The target is a cyclin-like domain-containing protein from Clastoptera arizonana.

Target sequence: MYNSSTHFKNWTLSCEEDLLWKKLNVNIKYIKKLKETKGINDEFLLSAIEEQTIVQHYKIKLYDFCKRMVPKLPQNVINTAFHYYERFFLTVSVMEHHPKEILVTCVYLAAKIEEFFLPLFKFVANLKGNQENAREVILSKEIVILEYLNFNLVVYHPFKPLDGFFIHLKVGI

Starting binder, a nanobody numbered sequentially along its chain: EVQLVESGGGLVQTGDSLRLSCAASGSSFDFFISAWFRQAPGKQRELVARVNFLGSPTYADFAKVRFTISRDTAKQTVYLQMSSLRPEDTAVYYCAVRAFYEPYWGQGTQVTVSS

Predicted complex (target, then binder):
């Protein structure tokens, strides 16, 4: 009996090609925006492959951060944080939003959404460096991430006004 | 904000070596691209070398054999090791880094190579 493994391999390759095309389009679109607004030198632009490498590097940092977190994060929080991080960088260039800021904010947001409530001052205690600056970055990037993830919210809500819903989940924190 | 300070320039003889340093301050981010450019009098600024986030360097043809770019990410410092210097290497050398929207530039350091 023939195995349809050739069809599976072709399907898998087509999906990978679609993802690469989407990543290339994100890169090209943002480079065009930069050249139109800033006239930036080509030597400072990142290729789509370089962007993908940076995204994967900070995905490893996201995992390491989750594993050293105090208090320990539930696995559903960790999984949700990875989901937010991966989806954000499907449509956003690392040249627009730095993955280091996005990854920590994804963890904080995932904790809130998964109802593992952690006060922001306790969360930032897990970060090295200036904690006041980290607090400001997390608060500002939280809204940005929610906006880029909005089609999940549209799928789950028939009436559409969901941005206020996530903001109100901060009661008690 | 990011500030870049170049050092290590000066007057040297043909055949000498020189190490340029560029220290960044005011940023906690890793730089995606770090680079050295140079500009001789009356000429356009040109790339000497760049290094990407993973430490992969790219060199101009004139620099491939004689120059080495490197970085110390913990100190946020980028280096240019120049060997076998020639009078045509005389220029102002600028460091530049890219983290976000625009690159940051240093003010430049003069390198002069005499015969």
């Amino acid at each position: 009996m023939y195995n349809s493994s050739t069809h599976f391999k072709n399907w898998t390759l087509s999906c990978e090609e679609d993802l690469l095309w989407k990543k290339l389009n994100v890169n090209i679109k943002y480079i065009k925006k930069l050249k139109e607004t800033k006239g930036i030198n080509d030597e400072f632009l990142l290729s789509a492959i370089e962007e993908q490498t940076i995204v994967q590097h900070y995905k490893i940092k996201l995992y390491d951060f989750c594993k050293r977190m105090v208090p320990k994060l539930p696995q559903n929080v960790i999984n949700t944080a990875f989901h937010y991080y991966e989806r954000f960088f499907l449509t956003v260039s690392v040249m627009e939003h730095h993955p280091k800021e996005i990854l920590v904010t994804c963890v904080y947001l995932a904790a809130k959404i998964e109802e593992f409530f952690l006060p922001l001052f306790k969360f930032v205690a897990n970060l090295k460096g200036n904690q006041e600056n980290a607090r400001e970055v997390i608060l500002s990037k939280e809204i940005v991430i929610l906006e880029y993830l909005n089609f999940n919210l549209v799928v789950y809500h028939p009436f559409k006004p969901l941005d206020g819903f996530f903001i109100h989940l901060k009661v008690g924190i | 904000e990011v500030q870049l300070v170049e050092s290590g320039g000066g007057l040297v003889q043909t055949g000498d070596s020189l190490r340029l340093s560029c220290a960044a301050s005011g940023s906690s981010f890793d730089f995606f691209i770090s680079a050295w450019f140079r500009q001789a009098p009356g000429k356009q600024r040109e790339l000497v070398a760049r290094v990407n986030f993973l430490g992969s360097p790219t060199y101009a043809d004139f620099a491939k054999v004689r120059f080495t770019i490197s970085r110390d990410t913990a100190k946020q410092t980028v280096y240019l090791q120049m060997s076998s210097l020639r009078p045509e290497d005389t220029a102002v050398y600028y460091c530049a880094v890219r983290a976000f929207y625009e690159p940051y530039w240093g003010q430049g350091t003069q390198v002069t190579v005499s015969s």

All structures and binding outcomes here are computational predictions, not laboratory measurements.

## Arginine 98 to leucine

The binder's Arg98, in the CDR3 loop, lies against target Phe44 and Met95 and hydrogen-bonds to the backbone of Phe44. Replacing it with leucine is predicted to be tolerated, and the parent sequence stays as it is.

Leucine cannot make the hydrogen bond but still touches Phe44, while binder Tyr101 settles against target Met95 and Glu96. These added contacts may offset the loss.

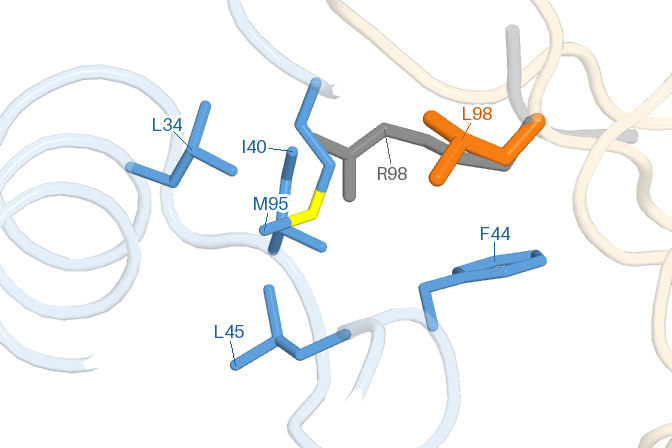
Binder Arg98 (old side chain, gray) and its leucine replacement (orange), with target residues including Phe44 and Met95 in blue. Throughout, dashed lines are the polar contacts of just the one model drawn; some don't hold up in repeat predictions, and the text doesn't count them.

## Alanine 35 to arginine

Ala35, in the binder's CDR1, only grazes target Phe44. With arginine here, computed binding goes down sharply, and the mutant is dropped.

No reliable bound arrangement emerges. A long, charged side chain probably has too little room beside the target's aromatic ring.

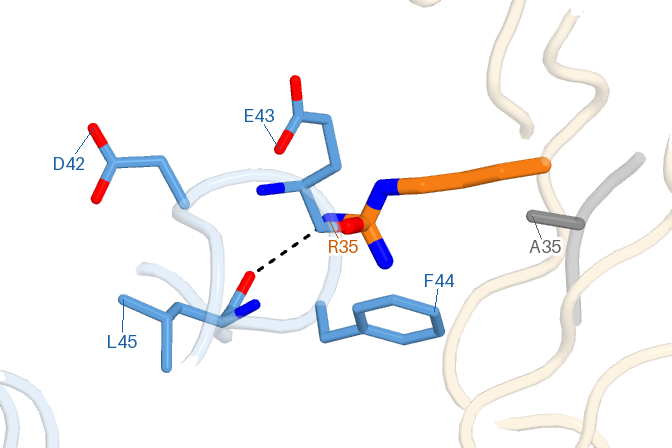
Alanine 35 to arginine, with target Asp42, Glu43, Phe44 and Leu45.

## Aspartate 30 to tyrosine

In CDR1, the binder's Asp30 hydrogen-bonds to target Tyr58. A tyrosine replacement is predicted to impair binding and is not kept.

The mutant cannot be placed on the target with confidence. A bulky ring may be unable to reproduce the bond made by aspartate's short carboxylate.

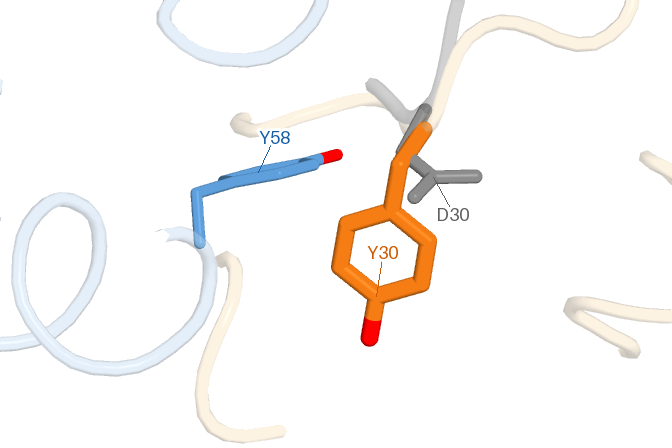
Aspartate 30 to tyrosine, with target Tyr58.

## Arginine 98 to threonine

This mutant puts a small polar residue in place of the binder's Arg98, which meets target Phe44 and Met95. Computed binding is essentially unchanged, so the parent sequence stands.

Threonine keeps contact with Phe44, but the binder repositions. Its Phe31 reaches target Ile54 and His57, and its Phe53 reaches Glu50. Meanwhile binder Phe32 leaves target Leu46 and Ile54, and binder Ser28 loses its backbone hydrogen bond to Lys100. As with leucine, Arg98's charge and hydrogen bond appear dispensable.

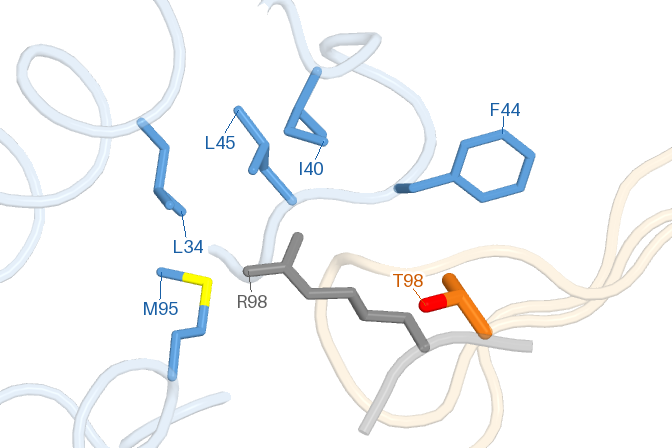
Arginine 98 to threonine, with target residues including Ile40, Phe44 and Met95.

## Arginine 50 to histidine

The binder's Arg50, in CDR2, forms a salt bridge with target Glu50 and a hydrogen bond to the backbone of Glu43. Histidine in its place comes out behind in the prediction and is discarded.

The way this mutant binds is uncertain. Histidine is shorter and usually uncharged, so it probably cannot serve both of arginine's partners.

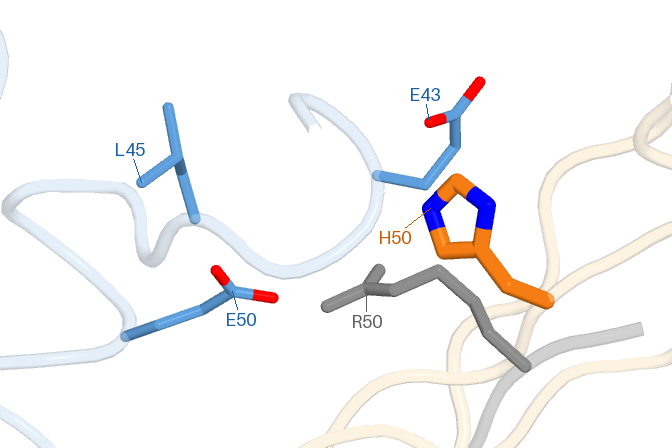
Arginine 50 to histidine, with target Glu43, Leu45 and Glu50.

## Aspartate 30 to threonine

Here the binder's Asp30, the hydrogen-bond partner of target Tyr58, becomes threonine. The replacement is predicted to be damaging, and aspartate stays.

Again there is no dependable bound structure. Since both a small and a large hydroxyl-bearing residue fall short, the carboxylate itself seems to matter, perhaps as a stronger acceptor for the hydroxyl of Tyr58.

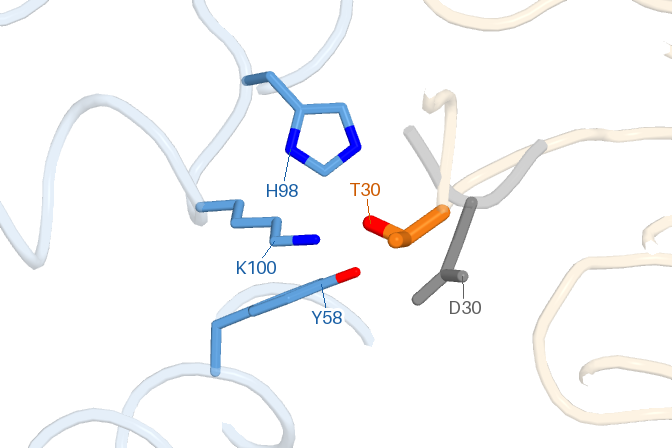
Aspartate 30 to threonine, with the mutant laid onto the parent sequence's pose and target Tyr58, His98 and Lys100 drawn.

## Tyrosine 101 to phenylalanine

Tyr101, in the binder's CDR3, brushes target Tyr30, Lys38, Ile40 and Met95. Removing its hydroxyl to give phenylalanine is predicted to be neutral and is not carried forward.

The ring remains in light contact, now with target Tyr30, Ile40, Met95 and Glu96, so the hydroxyl likely adds little. Elsewhere, binder Arg50 loses its salt bridge to target Glu50 without an evident penalty, which suggests that its value goes beyond that charge pair.

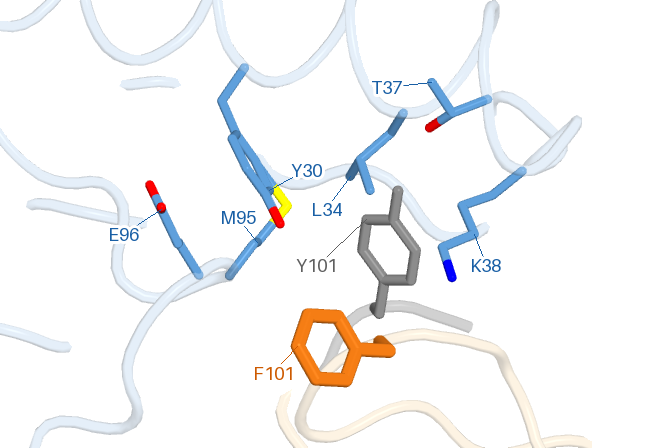
Tyrosine 101 to phenylalanine, with target residues including Tyr30, Lys38, Met95 and Glu96.

## Phenylalanine 29 to lysine

The binder's Phe29, in CDR1, rests against target His98 and Glu101. Exchanging it for lysine leaves computed binding about level, and the parent sequence is retained.

Lysine finds no lasting partner on the target, despite its opposite charge to Glu101. The ring's contacts therefore seem to contribute little in this setting.

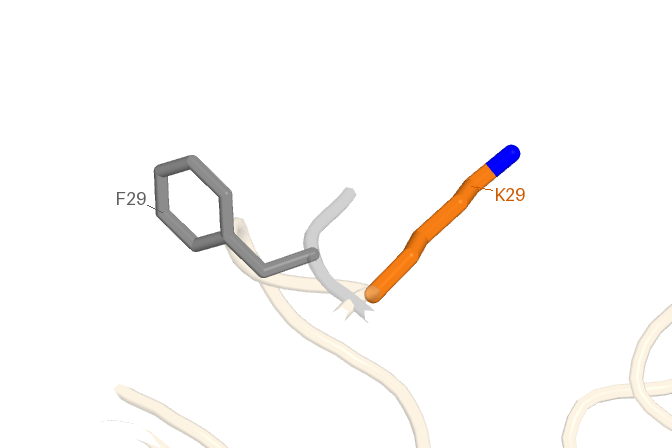
Phenylalanine 29 to lysine, with the old binder laid onto the new pose and no target residue near enough to draw.

## Phenylalanine 53 to leucine

In CDR2, the binder's Phe53 sits against Ile54, His57 and Tyr58 on a target helix. With leucine there, the modelled interface improves, and this mutant becomes the parent sequence.

Leu53 stays against Tyr58, and the neighboring binder Leu54 now reaches target His57, although Ser28 gives up its backbone bond to target Lys100. The smaller hydrophobic side chain may let the loop fit the helix more comfortably.

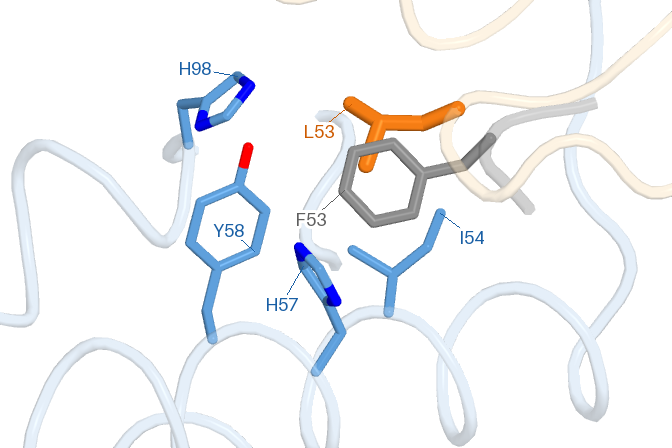
Phenylalanine 53 to leucine, with target Ile54, His57, Tyr58 and His98.

## Phenylalanine 29 to leucine

In the new parent sequence, binder Phe29 has no persistent contact with the target. Its replacement by leucine is predicted to be severely damaging and is set aside.

Leucine makes no lasting contact either, and binder Phe32 comes away from target Leu46. The contacts do not explain so large a drop, especially as lysine is tolerated in the earlier parent sequence.

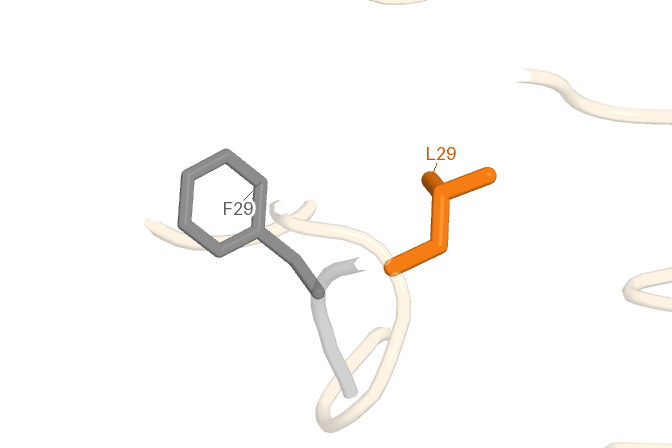
Phenylalanine 29 to leucine, with the old binder laid onto the new pose and no target residue close enough to show.

## Leucine 54 to asparagine

The binder's Leu54, in CDR2, covers target Thr53, Ile54 and His57. When it becomes asparagine, the modelled interface deteriorates, so leucine remains.

Asparagine does not hold on to the helix, and the binder moves. Its Leu53 picks up target Glu50 and Thr53, and its Ala35 meets Phe44. However, binder Phe32 leaves target Val94, while Leu47 and Arg50 no longer rest against Glu43. A polar amide is probably a poor substitute for hydrophobic cover here.

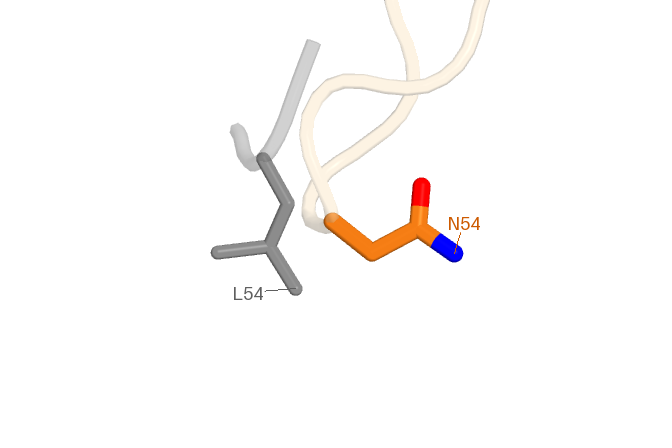
Leucine 54 to asparagine, with the old binder laid onto the new pose and no target residue within drawing range.

## Alanine 99 to leucine

Ala99, in the binder's CDR3, does not consistently touch the target. The larger leucine is predicted to be tolerated without a clear gain, and it is not adopted.

Leu99 only skims target Met95 and His98. Binder Phe29, Phe32 and Phe100 gain contacts with target His98, Met95 and Glu96, respectively. Added contact alone is evidently not enough to raise predicted binding.

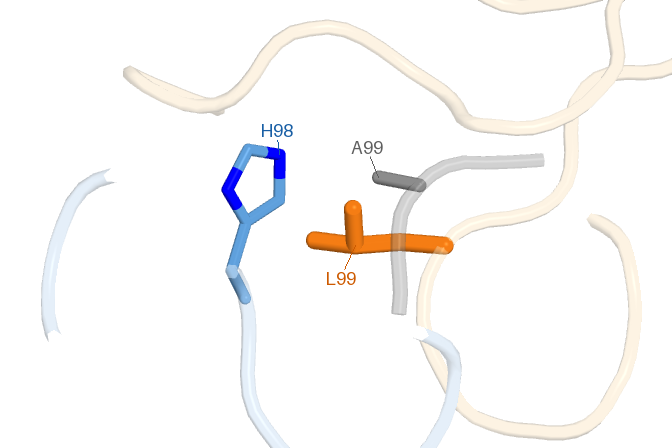
Alanine 99 to leucine, with target His98.

## Phenylalanine 100 to valine

Next along CDR3, the binder's Phe100 leans on target His98. Valine is predicted to be advantageous, and the mutant takes over as the parent sequence.

Although smaller, Val100 touches target Met95 and Glu96 as well as His98. Binder Ser28 regains its backbone bond to target Lys100, Phe29 returns to His98, and Arg50 adds a hydrogen bond to the backbone of Leu45. A compact, branched side chain may nestle into this target loop better than a ring does.

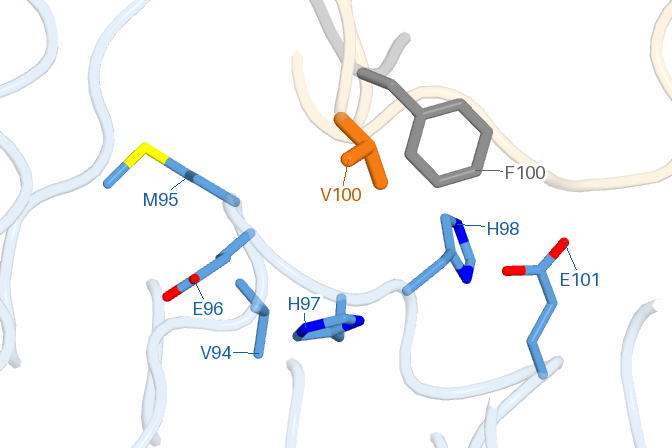
Phenylalanine 100 to valine, with target residues including Met95, Glu96 and His98.

## Valine 100 to isoleucine

Binder Val100, now against target Met95, Glu96 and His98, gains a carbon to become isoleucine. Computed binding goes up, making this the new parent sequence.

Ile100 keeps Met95 and His98 but lets go of Glu96. No new partner explains the gain, though isoleucine may fill the space more snugly while preserving valine's branching near the backbone.

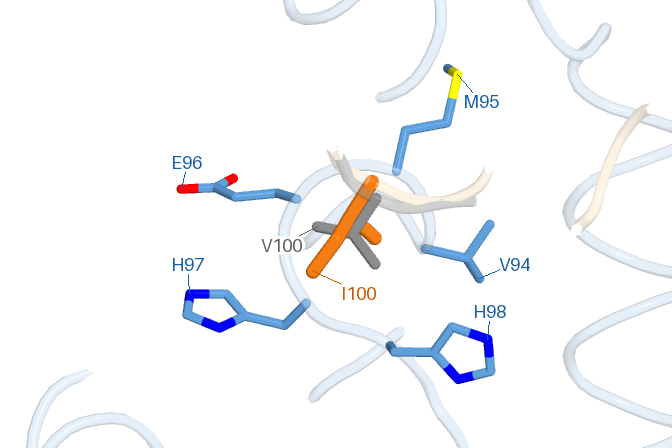
Valine 100 to isoleucine, with the target loop from Val94 to His98.

## Phenylalanine 32 to isoleucine

The binder's Phe32, in CDR1, lies among target Leu46, Ile54, Val94, His98 and Pro99. Isoleucine here comes out far behind in the prediction and is rejected.

Ile32 reaches only target Leu46 and Met95. Binder Leu54 gains target Ile54, but Ser28 loses its bond to Lys100, Phe29 leaves His98, and Ile100 leaves Met95. The broad ring probably fills a largely hydrophobic pocket that isoleucine cannot, helping to hold its neighbors in place.

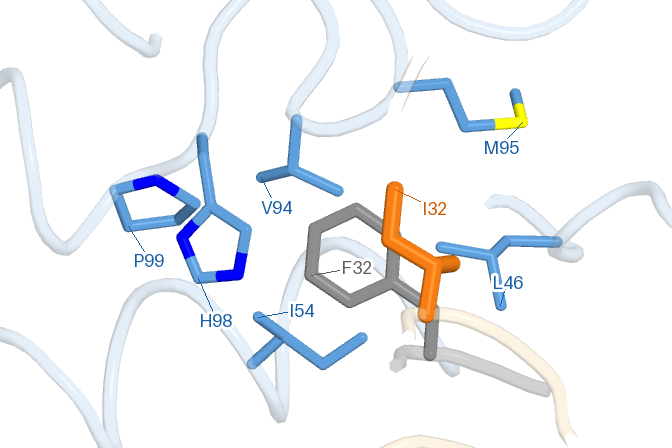
Phenylalanine 32 to isoleucine, with target residues including Leu46, Ile54, Val94, His98 and Pro99.

## What the target wants from a binder

The best design carries Leu53 and Ile100 in place of the original phenylalanines. It is predicted to bind far better than the starting nanobody, with a confidently modelled interface.

Its sequence: EVQLVESGGGLVQTGDSLRLSCAASGSSFDFFISAWFRQAPGKQRELVARVNLLGSPTYADFAKVRFTISRDTAKQTVYLQMSSLRPEDTAVYYCAVRAIYEPYWGQGTQVTVSS

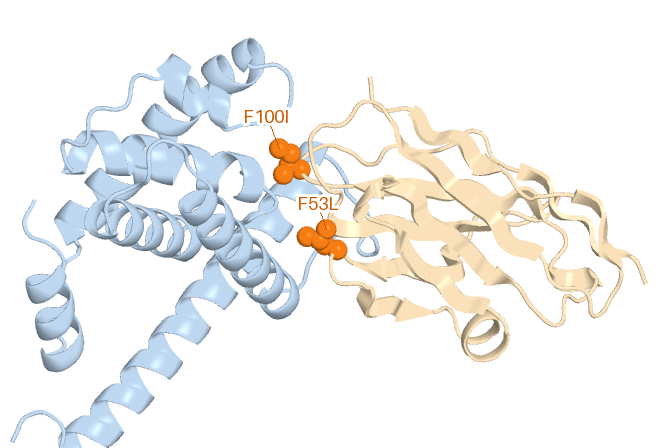
The whole final complex, with the target in pale blue, the binder in pale orange and the side chains that differ from the start as orange spheres.

The predictions favor hydrophobic side chains sized to each site. Binder position 32 suits an aromatic ring, spanning target Leu46, Ile54, Val94, His98 and Pro99. Positions 53 and 54 suit leucines along the target helix from Thr53 to Tyr58. At position 100, facing target Met95 and His98, isoleucine leads valine, and both lead phenylalanine.

Among polar residues, the predictions favor keeping binder Asp30 for target Tyr58, and Arg50 for target Glu50 and the backbone of Glu43 and Leu45. Target Phe44 is surrounded by binder Ile33, Phe37, Ala96, Arg98, Pro103 and Trp105. Of these, only Arg98 is tested, and it accepts substitutes, as do positions 99 and 101.

The predictions argue against a large charged residue at binder position 35, a polar amide at 54 and a smaller aliphatic side chain at 32. They also favor leaving Phe29 in place, since leucine there is costly even though the ring seems to do little at the interface.